Swapping side chains on a minibinder against a Branchiostoma floridae zinc-binding loop region

A tyrosine stood out among the small and aliphatic side chains of a helix in the target, the zinc-binding loop region of a homing endonuclease domain-containing protein from Branchiostoma floridae. That helix, with nearby strands and loops, formed the site for a 64-residue minibinder.

Target sequence: MAAFYRQRPSNVQEASLRYRIVTKTFVSAEGCIIWKGARTRKGYGKMKVTSGGREETLSPHRLLYFLDSGLDNLDPTMQVSHLCHEKRCVNLAHLSLEQNVVNQQRKNCFAEKHCMGHPQHPDCIIIH

Starting binder: MEEKVKAFVKALRKQGLSLNARHMFLYLIMFLGFSEKEAKEFAKENPKLYSSKSDKKSLKKFLQ

All structures were computed, and each change in binding reflected a model's assessment of the predicted interface, with nothing measured. A script chose the swaps, always in the binder, and each design was built from and compared with the current lead, the best design up to that point.

1. The first design combined L12P and Q15F, and it was predicted to bind far more weakly than the starting binder. In the binder's first helix, L12 had rested against target A15 and Y19, while Q15 had touched target V12 and hydrogen-bonded to its backbone. The new design could not be placed reliably on the target. Proline tends to disrupt helices and phenylalanine's side chain cannot donate a hydrogen bond, but the effects of these swaps could not be separated. Both were discarded.

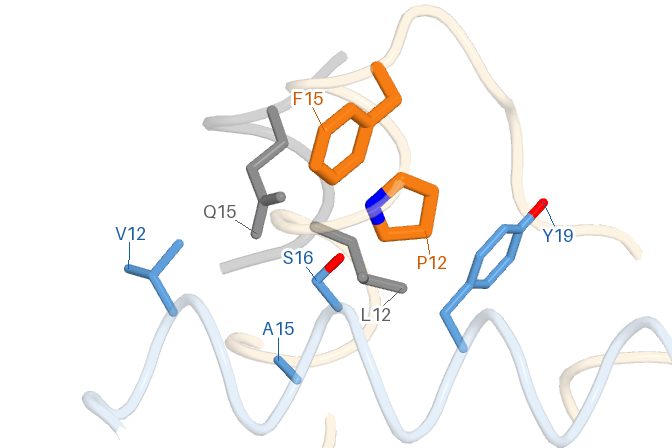
L12P and Q15F near target V12, A15, S16 and Y19, with old side chains in gray, new ones in orange and target residues in blue. These views use one predicted model apiece and draw its polar contacts as dashes; a bond that most other predictions lack is treated as absent in the text.

2. F31L appeared to leave predicted affinity much lower. F31, on the binder's second helix, had lain against target R18, V22 and L64, and with leucine there the model found no convincing bound arrangement. Leucine is also hydrophobic, so the loss suggested a need for the size or flat shape of the ring. F31 stayed.

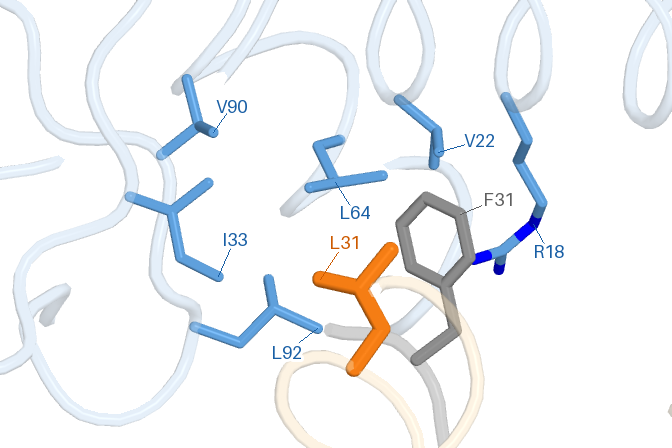
F31L with target R18, V22, L64 and neighboring residues.

3. For A11L, computed binding to the target was far stronger. The alanine, in the binder's first helix, had only grazed target A15, whereas leucine settled against both target N11 and A15. The longer side chain probably filled unused space and buried more nonpolar surface while still suiting a helix. This design became the current lead.

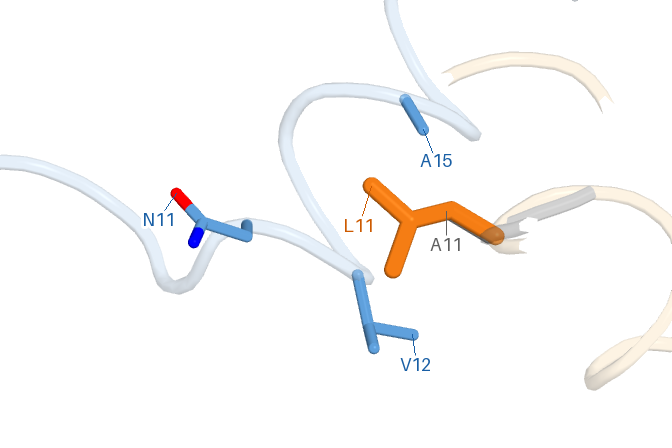
A11L beside target N11, V12 and A15.

4. With F8A applied, binding was expected to be greatly reduced. F8, on the binder's first helix, had covered target A15 and R18, but alanine kept no lasting contact. An aromatic ring can lie along the hydrocarbon stretch of an arginine, and a methyl group was presumably too short to take its place. F8 was retained.

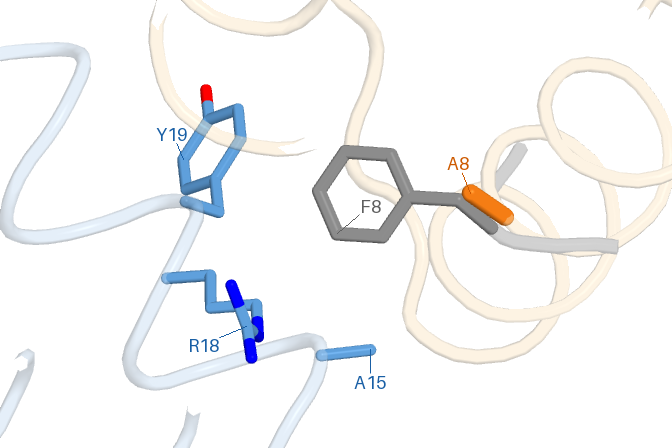
F8A with target A15, R18 and Y19.

5. The L26K design engaged the target far less strongly than the current lead in the prediction. L26, on the binder's second helix, had leaned against target V22, and the lysine version gave no dependable complex. A charged group is costly to bury beside a valine, which may have accounted for the drop. The swap was dropped.

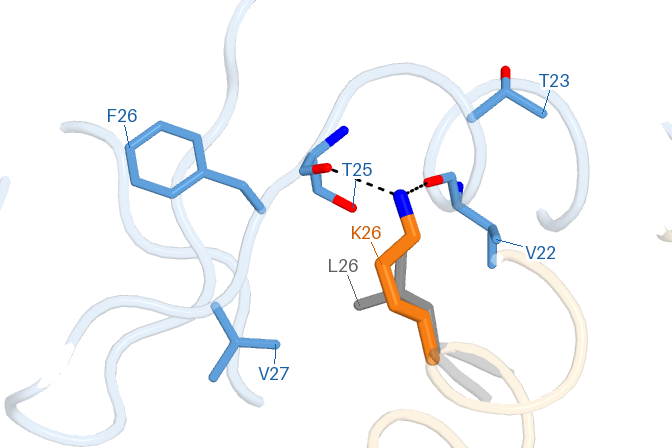
L26K near target V22, T23, T25, F26 and V27.

6. Next came L19M with F25Y, a design predicted to bind more strongly than the current lead. In the binder loop between the first two helices, M19 met target Y19 as leucine had. On the second helix, Y25 only brushed target V27, as phenylalanine had. The gains lay elsewhere: binder F8 now reached target Y19, and binder S18 formed a backbone hydrogen bond to it. Flexible methionine may have let the loop settle around the tyrosine, although neither swap could be credited alone. Both were carried forward with L11 in the new lead.

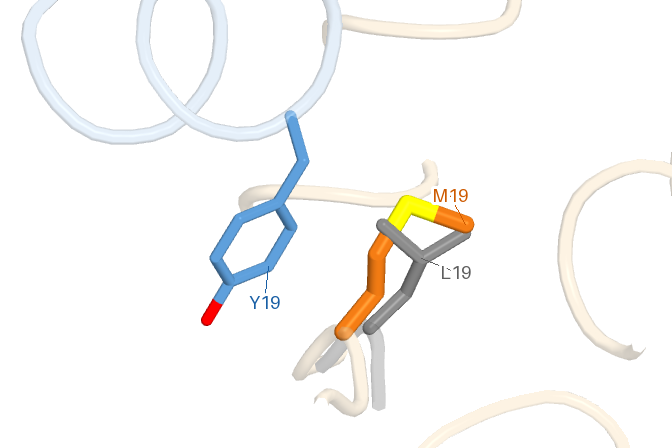
L19M beside target Y19.

7. Together, L17A and F31H seemed to leave modelled affinity far lower. The binder's loop residue L17 had touched target Y19, and its F31 had spanned target R18, V22 and L64. No trustworthy placement remained. Alanine shortened one hydrophobic side chain and histidine made the other smaller and more polar, so either could have been responsible. Neither was kept.

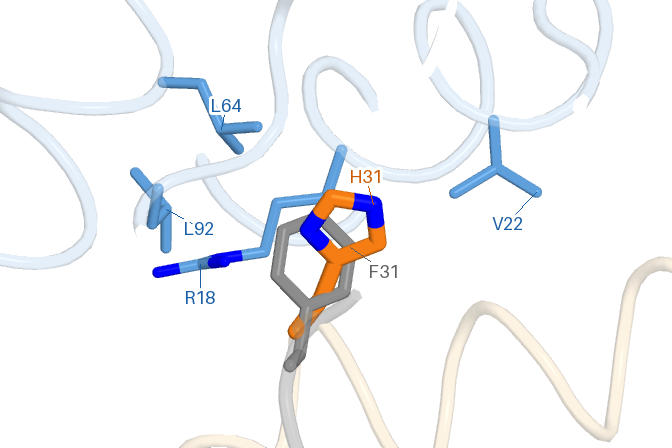
F31H with target R18, V22, L64 and L92.

8. For Y25H with F31V, predicted binding was much weaker. Binder H25 lost the tyrosine's faint touch on target V27, and V31 held on to target R18 but no longer reached V22 or L64. Binder M30 picked up target L64, yet binder H23 and L26 came away from target V22, and F8 from target Y19. This wider loosening fitted the idea that the large ring at position 31 helped seat the second helix, though Y25H may have contributed. The current lead stood.

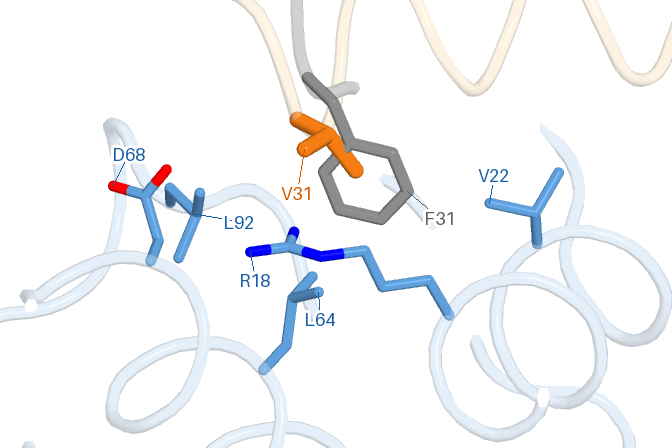
F31V with target R18, V22, L64, D68 and L92.

9. With H23D and K56A applied, computed binding was roughly maintained. H23, on the binder's second helix, had sat against target V22 and T23, while the shorter aspartate only skimmed those residues and target Y19. Position 56, in the binder's fourth helix, had no persistent contact before or after. The histidine's contacts thus seemed dispensable, at least in this pairing, but without a gain the swaps were not adopted.

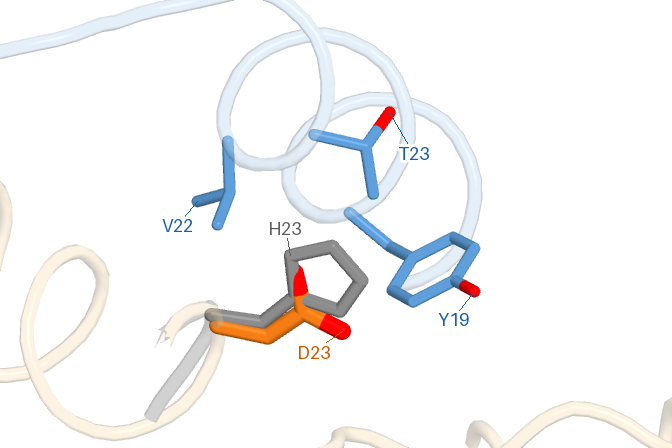
H23D near target Y19, V22 and T23.

10. L26K, now made on the lead containing M19 and Y25, again engaged the target far less strongly in the model. Binder K26 kept the leucine's contact with target V22 and hydrogen-bonded to the backbone of target V22 and T25. Meanwhile binder R22 lost its own bond to the T25 backbone, along with its proximity to the like-charged target K36. The new hydrogen bonds probably failed to repay the cost of drawing a charge out of water at a hydrophobic spot. L26 remained.

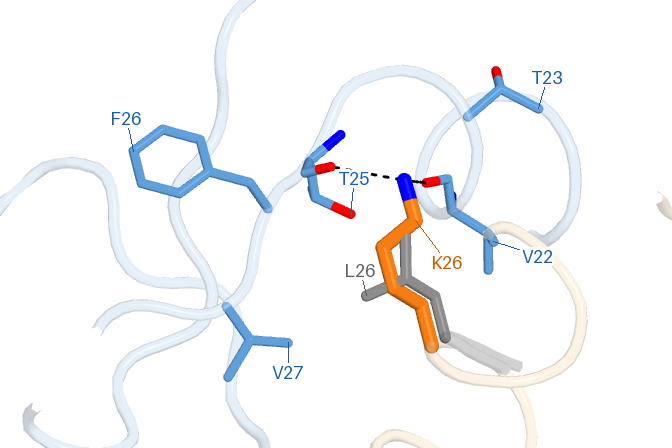
L26K with target V22, T23, T25, F26 and V27.

11. The next design carried P47L and was predicted to bind about as strongly as the current lead. This binder loop position had no consistent contact with the target as either proline or leucine, which likely explained the indifference. The swap was not carried forward.

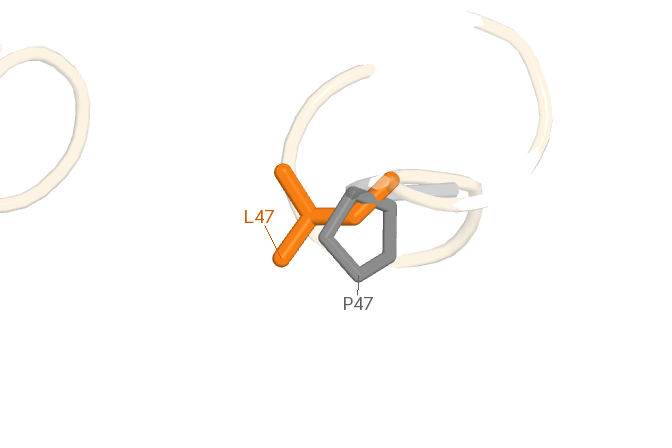
P47L, with no target residue close enough to be drawn.

12. Q15I seemed to leave computed affinity about where it was. On the binder's first helix, isoleucine gave up the glutamine's hydrogen bond to the target V12 backbone, but still touched V12 and also reached target S16. The added packing may have offset the lost polar contact. The current lead kept Q15.

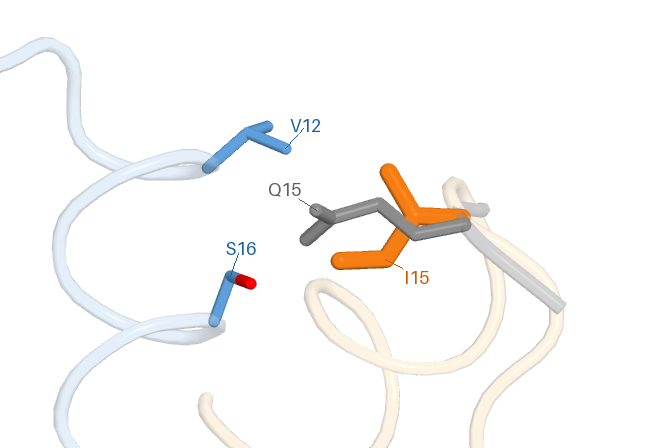
Q15I beside target V12 and S16.

13. For H23Q, modelled binding was lower. Glutamine met target V22 and T23 just as the binder's histidine had, but binder F8 lost its contact with target Y19, and binder S18 lost its backbone hydrogen bond there. A small shift of the binder may have been responsible, though the local contacts did not explain why glutamine fared worse than the design containing aspartate. H23 stayed.

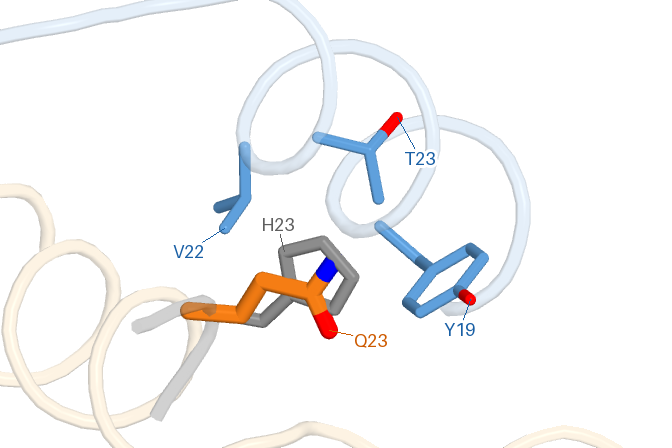
H23Q near target Y19, V22 and T23.

14. With M30F applied, predicted binding was reduced. M30, on the binder's second helix, had bridged target V22 and I33, whereas phenylalanine met target V27 and I33. Binder Y27 gained contact with target V22, and binder F31 with target I21 and I33. However, binder F8 and S18 lost their links to target Y19, and binder R22 lost its bond to the target T25 backbone. The rigid ring apparently shifted the binder, so that new contacts came at the expense of more useful ones. M30 was kept.

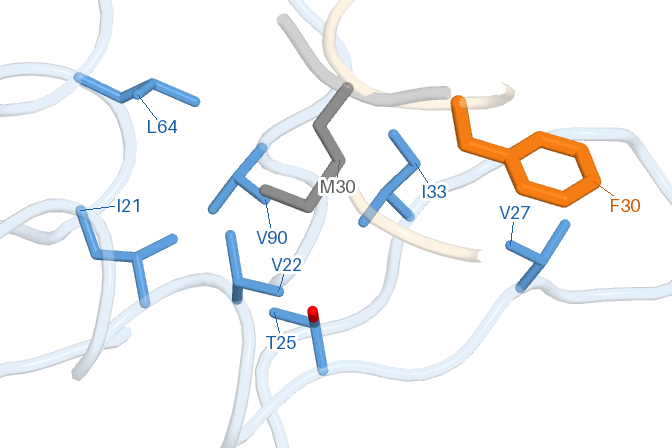
M30F among target I21, V22, V27, I33 and nearby residues.

15. The design with M19R and R22V was computed to engage the target far less strongly than the current lead. Binder M19 had lain against target Y19, and R22, on the second helix, had hydrogen-bonded to the target T25 backbone. The model could not settle on a bound position. One swap put a charge into a hydrophobic contact and the other placed valine, a poor helix former, in a helix, so the cause remained ambiguous. Both were rejected.

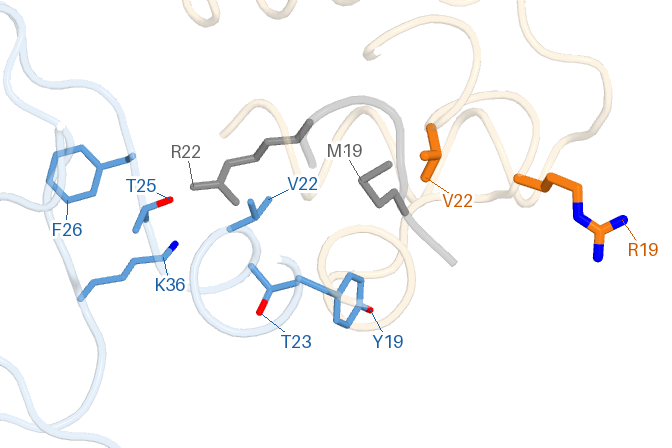
R22V and M19R laid onto the earlier design's pose, near target Y19, V22, T23, T25, F26 and K36.

16. L12Q was then evaluated, and this design was predicted to bind far more weakly than the current lead. Binder L12 had nestled against target A15 and Y19, and with glutamine no reliable complex emerged. Because glutamine suits helices well, the likelier problem was a polar amide where a nonpolar side chain had been. L12 was retained.

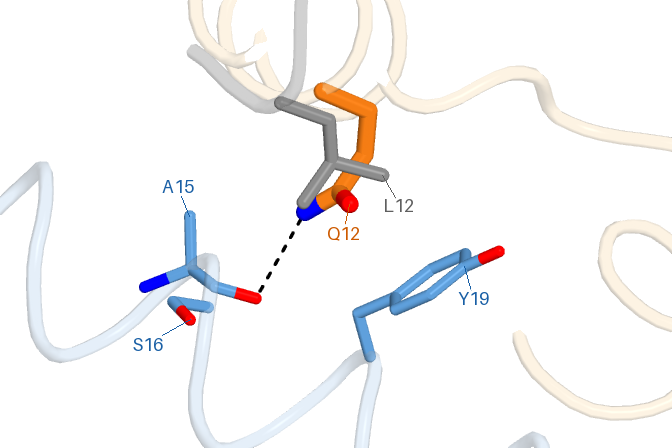
L12Q beside target A15, S16 and Y19.

17. R22Y with A43V appeared to leave predicted affinity essentially unchanged. Binder Y22 only lightly touched target T25, F26 and V27, giving up the arginine's hydrogen bond to the T25 backbone but also removing a positive charge near target K36. Position 43, in the binder's third helix, stayed out of regular contact, and binder F8 lost its touch on target Y19. Relief of repulsion may have balanced the losses. Neither swap was adopted.

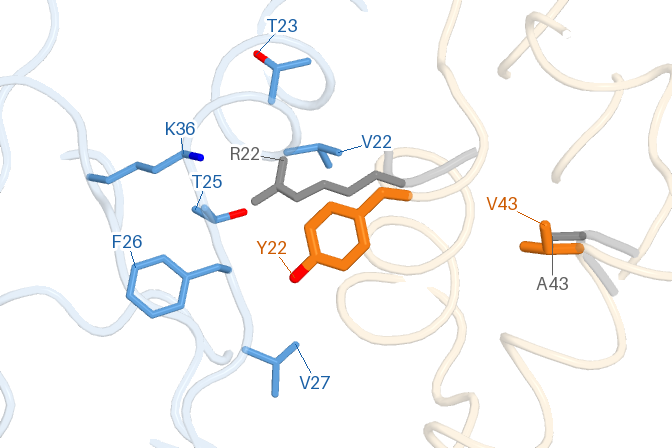
R22Y and A43V, with target V22, T23, T25, F26, V27 and K36.

The best design overall was the sixth, carrying A11L, L19M and F25Y. It had a confidently modelled interface and was predicted to bind far more strongly than the starting binder.

Final binder: MEEKVKAFVKLLRKQGLSMNARHMYLYLIMFLGFSEKEAKEFAKENPKLYSSKSDKKSLKKFLQ

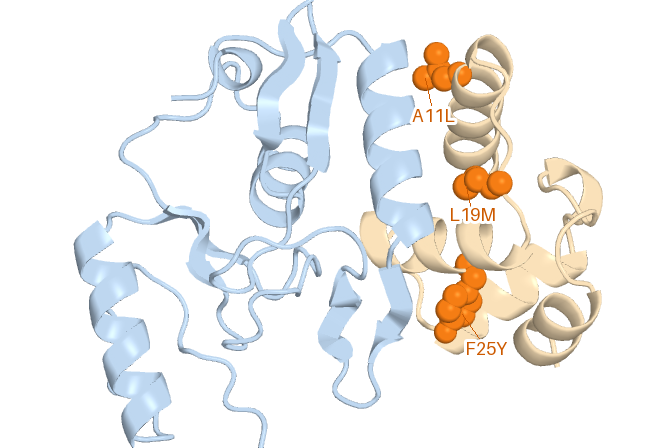
The final complex, with the target in pale blue, the binder in pale orange and the side chains that differ from the start as orange spheres.

The predictions favored a binder that covered the target helix with well-fitted hydrophobic side chains. On the binder's first helix, they favored phenylalanine at 8 against target A15, R18 and Y19, leucine at 11 against target N11, V12 and A15, and leucine at 12 against target A15 and Y19. Binder L17, S18 and M19 completed the surroundings of that tyrosine, although methionine's benefit was seen only together with Y25. On the second helix, they favored leucine at 26, methionine at 30 and phenylalanine at 31 around target V22, with M30 extending to target I33 and F31 to target R18 and L64.

Binder position 15 accepted glutamine or isoleucine, and positions 22 and 23 tolerated tyrosine and aspartate in paired swaps, though glutamine at 23 was disfavored. Designs with swaps away from the interface brought no predicted gain. The changes the predictions argued against most clearly were shrinking F8 or F31, putting a polar or charged side chain at 12 or 26, and, less severely, forcing a rigid ring into position 30.